# Fitting a nanobody to the helices of 4-oxalocrotonate tautomerase

The chosen site on 4-oxalocrotonate tautomerase, from the Terrabacteria group, is a helical surface where alanine, valine and leucine lie among aspartate, glutamate and arginine. A binder has to cover the greasy parts without leaving the charges stripped of water and short of partners.

Target sequence: MSQFVVYGRRQVLAPLRAEFSVLLQDVAVAVLGLPPDKRFHRFVLMDAEDFPTPPHRSERYTIVEVMMFSGRTVATKKAFYAELFAGVEARLGIAPNDLEIHILETPRHDWGIRGKAGDDLALAYEIER

Starting nanobody: QWQLVESGGGLVQAGGSLRLSCTASGFTFRATFMGWYRQTAGNEREWVAFILFALGKTYADSVKGRFTISRDNAKNTVYLQMNSLKPEDTAVYYCAAKLLPYGSSRDYWGQGTPVTVSS

The two are predicted to dock like this:
Amino acid sequence: MSQFVVYGRRQVLAPLRAEFSVLLQDVAVAVLGLPPDKRFHRFVLMDAEDFPTPPHRSERYTIVEVMMFSGRTVATKKAFYAELFAGVEARLGIAPNDLEIHILETPRHDWGIRGKAGDDLALAYEIER
Amino acid sequence: QWQLVESGGGLVQAGGSLRLSCTASGFTFRATFMGWYRQTAGNEREWVAFILFALGKTYADSVKGRFTISRDNAKNTVYLQMNSLKPEDTAVYYCAAKLLPYGSSRDYWGQGTPVTVSS
């Protein structure tokens, strides 16, 4: 299971969010092995007053948080960052300097999903990659 | 008009090597997943390898350890290095550009380049 939250400026993200969601899914399927038919994406659109830009970032500054089951290797996570940085720049025009990515992993038993503990679910995909 | 042009196919003895190339034009190459597929007579196309935006690579089990996909975004070119070739690798090899890795109507295909591996 993976949950994605994208934070950024409303005027930048609103026109991009549909394509951003497609891109996140493309990279997550290819690199993390997630099911291609499921998306758990949220967009938090902020006005300038709600999202002060750090020094040396533009108004396109964007944060991606990923909550997912534990089990991916360090190499897989680094590949995920690399692919997302490159894809976000190529498809969406957000430079690597304006993109930050945070992975939060937790064990399956720290998730409650469809009325079950996460370790009681059958998975359709391989976690250890 | 988009175009994918494969080259590098041919006849090779078992155990040998070939390097396939595919040059793209008419679309934003760096914004696509690139792949190689192959097809034998009377069968559906079989996926061989994918390469992502930043050099992430995946392979079919039948070619892991023998084939290597790579790309050069400055030259709009994707490569397939095929080593330790077997007669079972005989096929027409197709380059593909995919905007979505699943079910996309925007898949682009080359004309194919034949590879024959003799025993």

Numbering runs sequentially along each chain rather than following an antibody scheme. Of the nanobody's binding loops, CDR1 starts against target Asp26, Ala30, Ala90 and Arg91. CDR2 wraps around target Glu83 and nearby nonpolar residues, while CDR3 reaches target Val22, Gln25, Asp26 and Arg91.

All structures and outcomes here come from computational prediction, not measurement. Each trial changes the parent sequence, meaning the best nanobody so far, and is compared with it.

Trial 1. Changing tyrosine 102 to leucine in CDR3 leaves the modelled interaction about as strong as before. The tyrosine rests against target Gln25, whereas the leucine meets target Asp26, Val29 and Ala30 and hydrogen-bonds to that aspartate through its backbone. Binder Pro101 also reaches target Val22. These new contacts bring no net advantage, and the parent sequence stays.

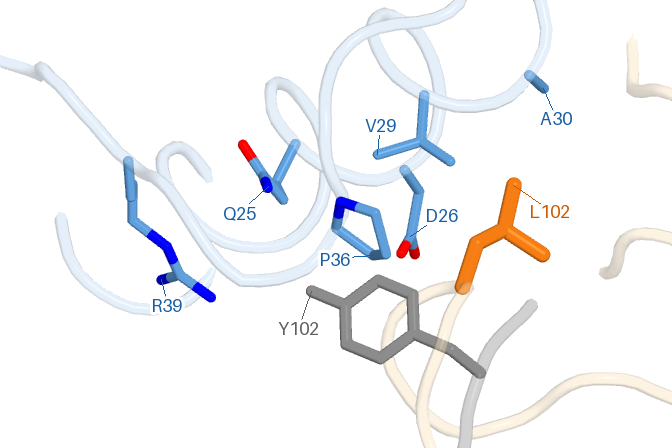
Tyrosine 102 (gray) to leucine (orange), with target residues including Gln25, Asp26, Val29 and Ala30 in blue. In every panel, a dashed line is a polar contact in that particular model; only those that persist from model to model count as bonds in the text.

Trial 2. In CDR2, leucine 52 to proline makes little difference to the modelled interaction. Proline keeps the contact with target Glu83 but loses target Ala30. Meanwhile binder Phe53 settles against target Glu83, and binder Leu55 against target Ala79 and Ala82, which may offset the loss. Leucine is retained.

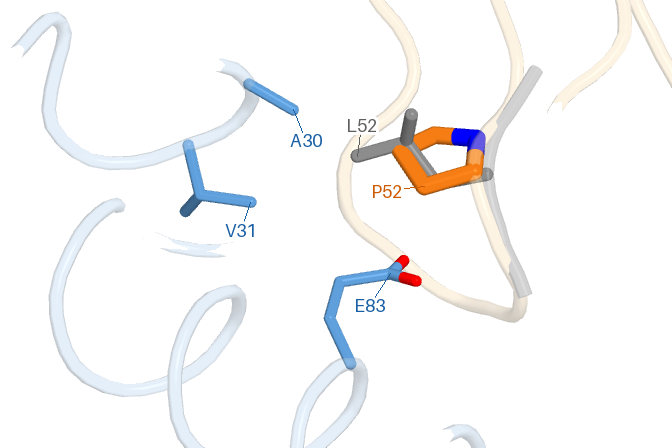
Leucine 52 to proline, beside target Ala30, Val31 and Glu83.

Trial 3. Leucine 52 to histidine comes with leucine 99 to histidine, and the modelled interaction gets much weaker. In the parent sequence, Leu52 touches target Ala30 and Glu83, and the backbone of Leu99 in CDR3 bonds to target Arg91. The variant cannot be placed reliably and is dropped. Polar rings may be poor substitutes for leucine, but either change could be responsible.

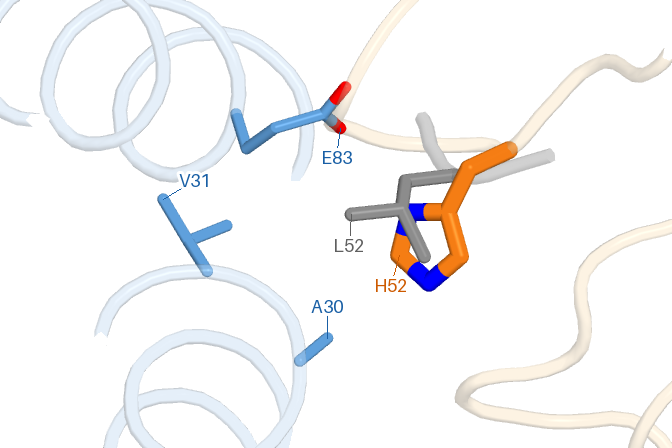
Leucine 52 to histidine, with target Ala30, Val31 and Glu83.

Trial 4. With alanine 54 to lysine in CDR2, the modelled interaction holds roughly level. The backbone hydrogen bond to target Glu83 survives, though contact with target Ala82 goes. Elsewhere, binder Phe53 loses target Ala86 and binder Tyr102 gains target Val29. No salt bridge appears between the lysine and the nearby glutamate, and the change is not kept.

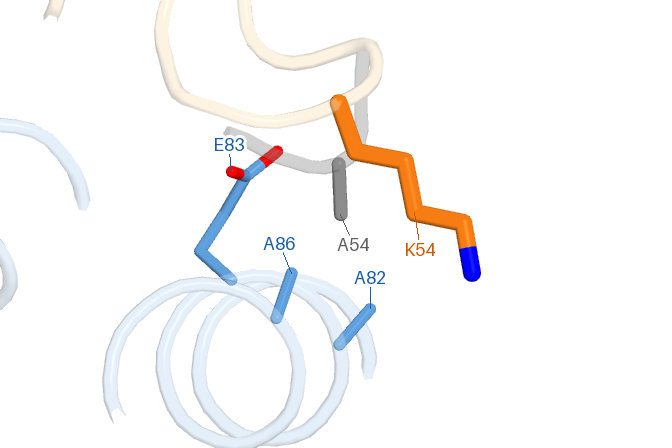
Alanine 54 to lysine, near target Ala82, Glu83 and Ala86.

Trial 5. Alanine 54 to glycine weakens the modelled interaction. Alanine touches target Ala82 and bonds to target Glu83, while the glycine variant has no dependable placement. Since lysine gives up the same packing without penalty, added backbone flexibility is a likelier cause than the missing contact. Alanine stays.

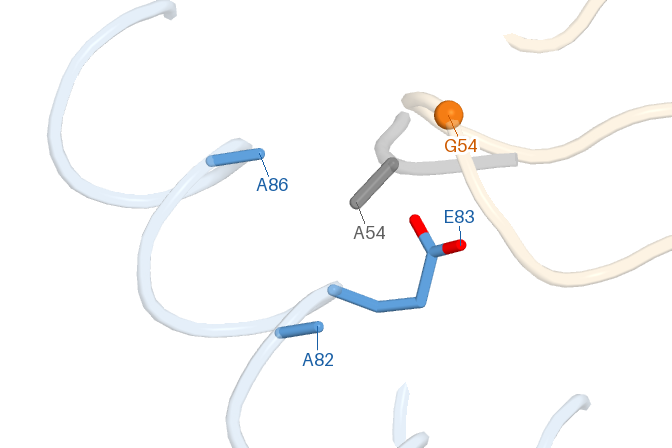
Alanine 54 to glycine, near target Ala82, Glu83 and Ala86.

Trial 6. In CDR1, alanine 31 to valine makes the modelled interaction far weaker. The alanine sits against target Ala90, with its backbone bonded to target Arg91. With valine the arrangement becomes uncertain, perhaps because a branched side chain prevents such a close approach. The change is discarded.

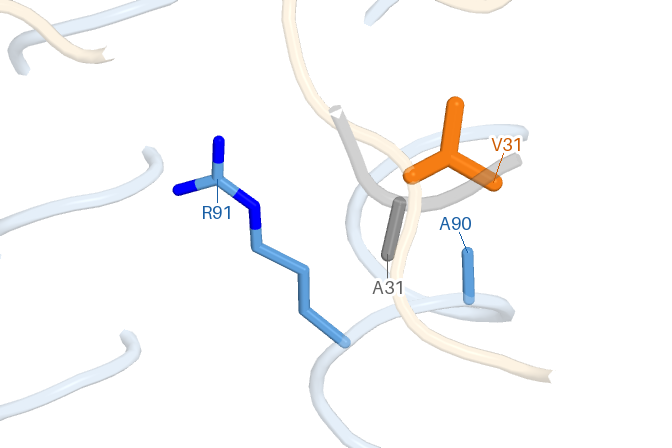
Alanine 31 to valine, beside target Ala90 and Arg91.

Trial 7. Alanine 31 to tyrosine also weakens the modelled interaction sharply and is set aside. No trustworthy structure shows what becomes of the contacts with target Ala90 and Arg91. Valine and tyrosine differ in shape and polarity but are both larger than alanine, which suggests a shortage of room.

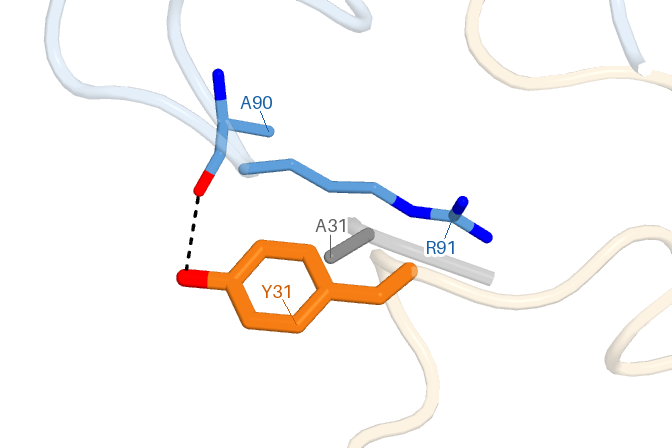
Alanine 31 to tyrosine, beside target Ala90 and Arg91.

Trial 8. After phenylalanine 53 to glutamate in CDR2, the modelled interaction is much weaker. The phenylalanine lies among target Leu23, Val27, Ala86, Gly87 and Arg91, and its backbone bonds to target Glu83. The variant's position is unresolved, but putting a carboxylate in this largely nonpolar patch, near another acid, is probably costly. Phenylalanine remains.

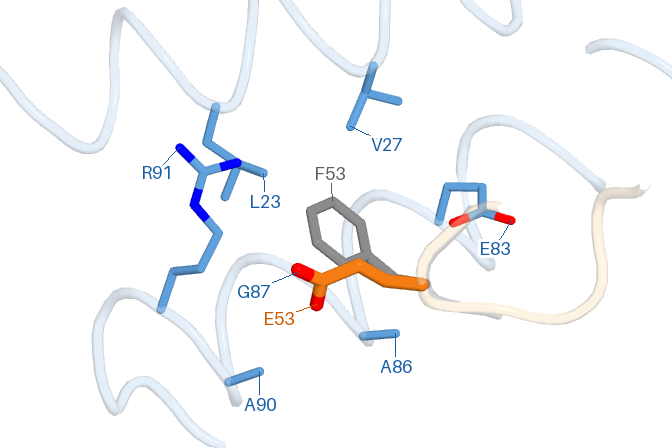
Phenylalanine 53 to glutamate, among target residues including Leu23, Val27, Glu83 and Arg91.

Trial 9. Leucine 52 to threonine gives a weaker modelled interaction and is not adopted. Leucine's contacts with target Ala30 and Glu83 give way to an uncertain fit. Proline is also smaller than leucine yet is tolerated, so threonine's polar hydroxyl or its branching next to the backbone may matter more than its size.

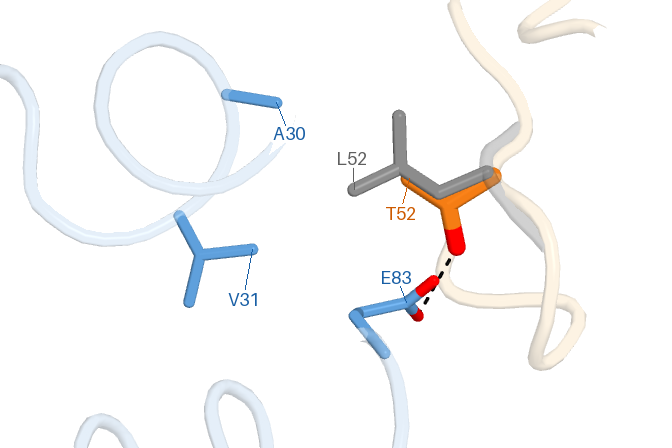
Leucine 52 to threonine, with target Ala30, Val31 and Glu83.

Trial 10. Pairing phenylalanine 53 to histidine with proline 101 to asparagine greatly weakens the modelled interaction. The pair alters both the ring by target Leu23 and Val27 and a CDR3 contact with target Asp26, leaving no credible placement. Histidine may be too polar for the phenylalanine's patch, though its effect cannot be separated from the asparagine's. Neither is kept.

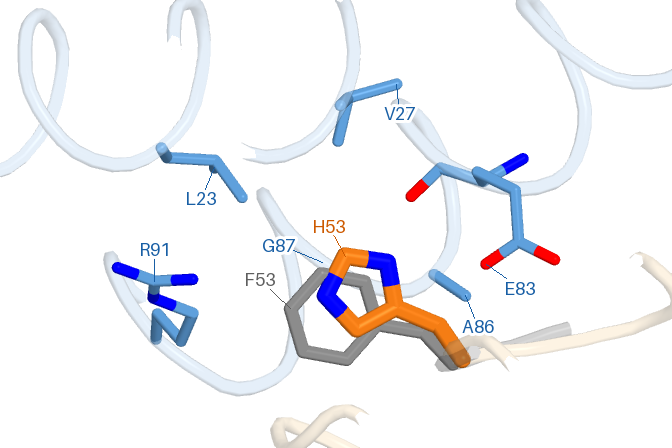
Phenylalanine 53 to histidine, among target residues including Leu23, Val27, Ala86 and Arg91.

Trial 11. Proline 101 to leucine makes the modelled interaction much stronger. Proline only rests on target Asp26. Leucine keeps that contact, adds a backbone hydrogen bond to the aspartate and reaches target Ala30, while binder Tyr102 gains target Val29. Proline has no backbone NH, so the benefit plausibly comes from supplying that donor along with more nonpolar surface. This variant becomes the parent sequence.

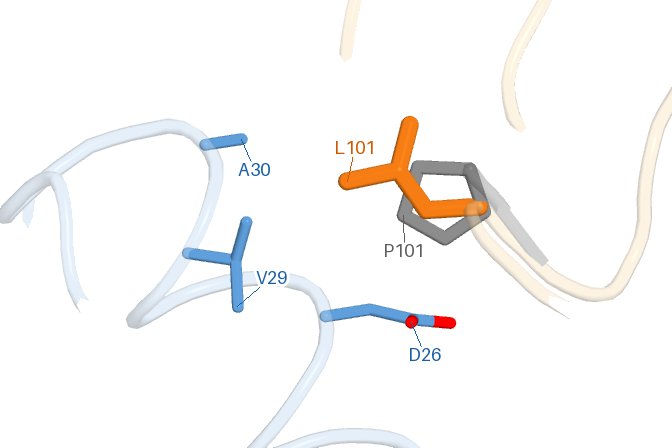
Proline 101 to leucine, against target Asp26, Val29 and Ala30.

Trial 12. When alanine 31 to tyrosine is combined with phenylalanine 53 to lysine, the modelled interaction gets far weaker. The new contacts cannot be assigned reliably, and the pair is rejected. Tyrosine beside target Ala90 is already damaging alone in trial 7, so this says little about lysine, although a charge seems ill suited to target Leu23 and Val27.

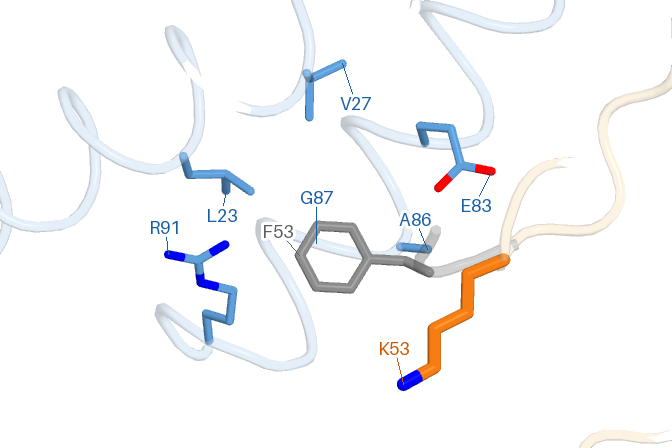
Phenylalanine 53 to lysine, among target residues including Leu23, Val27, Glu83 and Arg91.

Trial 13. Alanine 54 to serine leaves the modelled interaction essentially unchanged. Serine keeps the backbone bond to target Glu83 and adds one from its hydroxyl, but loses contact with target Ala82. A new hydrogen bond replaces bonds to water, so it may only break even. The parent sequence stands.

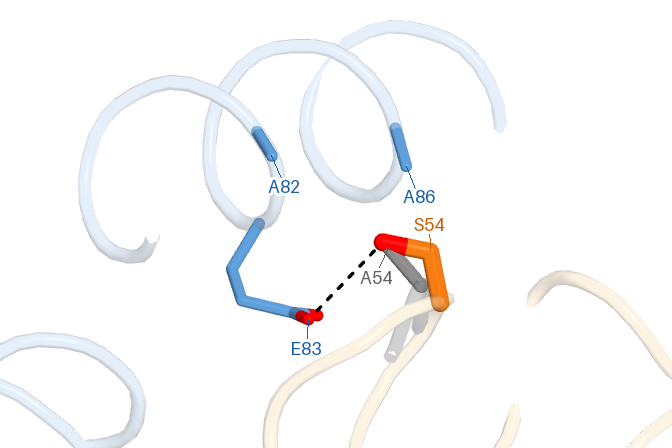
Alanine 54 to serine, near target Ala82, Glu83 and Ala86.

Trial 14. With glycine 56 to threonine in CDR2, the modelled interaction gets stronger. Glycine offers target Glu83 only a backbone hydrogen bond. Threonine preserves it, adds a side-chain bond and nestles against target Val31 and Glu83. Its hydroxyl and methyl groups seem well matched to a spot where a charge borders a nonpolar residue. The change is carried forward.

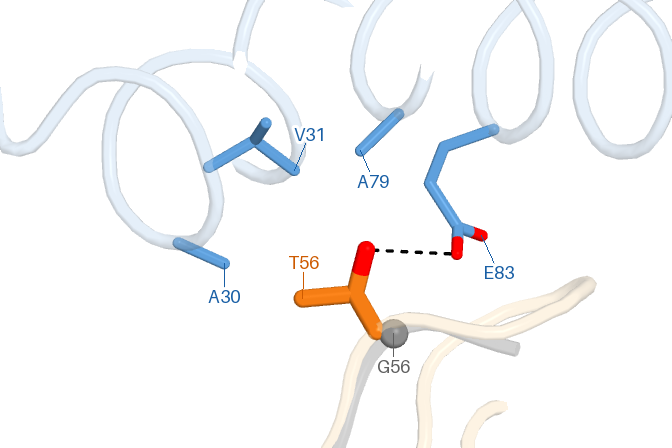
Glycine 56 to threonine, with target Ala30, Val31, Ala79 and Glu83.

Trial 15. Together, leucine 52 to asparagine and leucine 101 to tyrosine leave the modelled interaction much weaker. Both leucines touch target Ala30, with binder Leu52 also on target Glu83 and binder Leu101 on target Asp26 and Val29. The variant finds no convincing fit and is dropped. Asparagine may share threonine's polarity problem at position 52, or tyrosine may be too bulky.

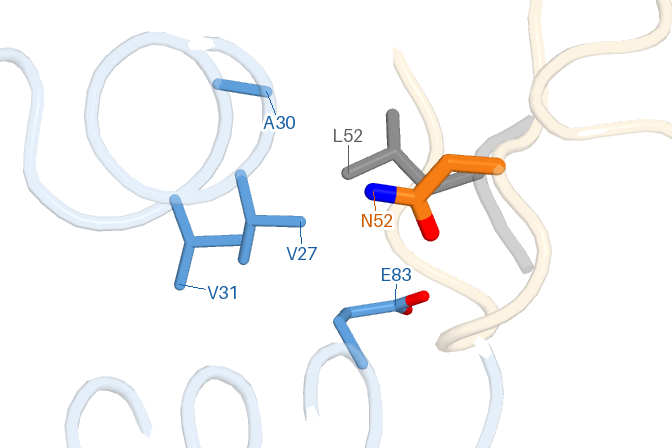
Leucine 52 to asparagine, with the variant laid onto the earlier design's pose beside target Val27, Ala30, Val31 and Glu83.

Trial 16. Leucine 55 to glycine and threonine 58 to lysine, both in CDR2, jointly strengthen the modelled interaction. Glycine gives up leucine's contact with target Ala79 but keeps the backbone bond to target Glu83. Lysine bonds to the backbone of target Ala30, whereas threonine has no lasting contact. Packing shifts elsewhere too: binder Ala54 gains target Glu83, for example, while binder Thr56 loses target Val31. The new bond or a more accommodating loop could explain the gain, and both changes enter the parent sequence.

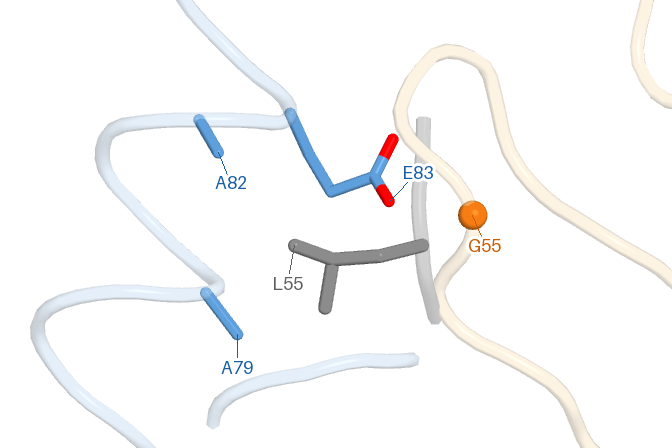
Leucine 55 to glycine, near target Ala79, Ala82 and Glu83.

Trial 17. Methionine 34 to leucine plus lysine 58 to histidine has no clear effect on the modelled interaction. Neither residue at position 34, in CDR1, steadily touches the target. Histidine preserves the bond to the backbone of target Ala30 and also leans on that residue, suggesting that either donor can serve. The parent sequence is retained.

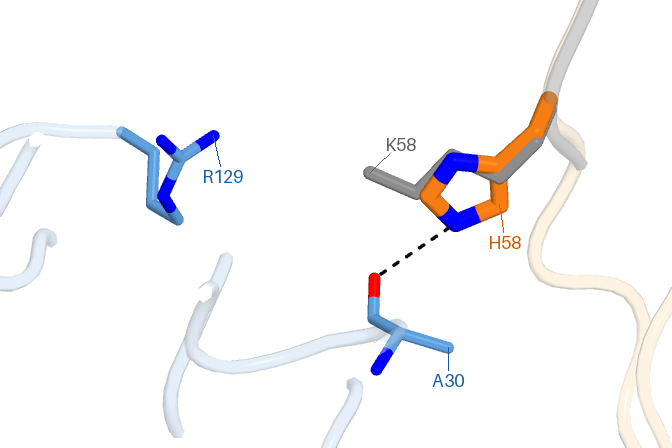
Lysine 58 to histidine, with target Ala30 and Arg129.

Trial 18. After leucine 100 to tyrosine in CDR3, the modelled interaction is about the same. Both side chains lie against target Val22, and the larger ring finds no additional partner. The change is not taken up.

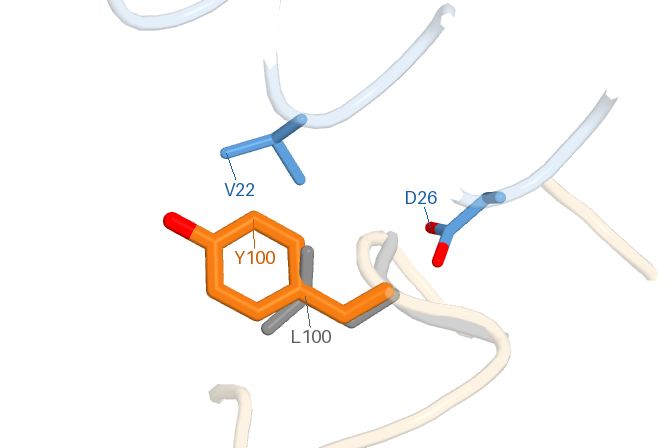
Leucine 100 to tyrosine, beside target Val22 and Asp26.

The best design overall comes from trial 16, with a modelled interaction far stronger than that of the start. It carries leucine 55 to glycine, glycine 56 to threonine, threonine 58 to lysine and proline 101 to leucine.

Final nanobody: QWQLVESGGGLVQAGGSLRLSCTASGFTFRATFMGWYRQTAGNEREWVAFILFAGTKKYADSVKGRFTISRDNAKNTVYLQMNSLKPEDTAVYYCAAKLLLYGSSRDYWGQGTPVTVSS

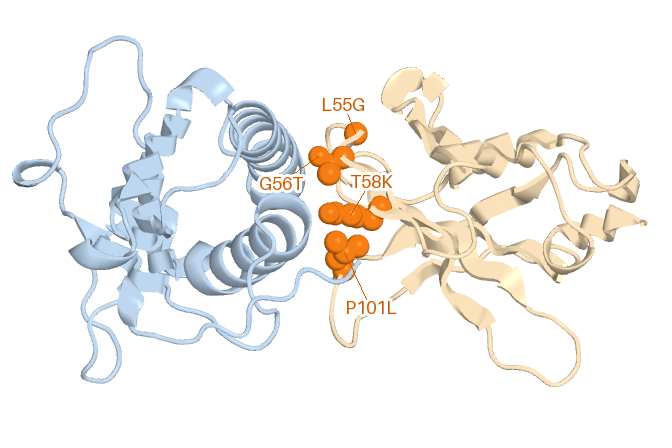
The whole final complex, with the target pale blue, the binder pale orange and side chains that differ from the start as orange spheres.

For this target, the predictions favor a binder that meets the charged residues with backbone hydrogen bonds and covers the surface between them with nonpolar side chains. The backbone of binder residues 53 to 56 engages target Glu83, that of Leu101 engages target Asp26, and those of Ala31 and Leu99 engage target Arg91.

Among the binder's side chains, they favor a small alanine at 31, nonpolar leucine or proline at 52, phenylalanine at 53, threonine at 56 and leucine at 101. A donor such as lysine or histidine at 58 also does well, though it is tested only alongside glycine at 55. There is more latitude at 54, which accepts alanine, serine or lysine, and at 100 and 102, which take leucine or tyrosine.

The predictions argue against bulk at 31, polar replacements at 52 or 53, glycine at 54 and proline at 101. Extra contacts alone do not guarantee a stronger modelled interaction: the single changes that help add both a hydrogen bond to a target acid and packing right beside it.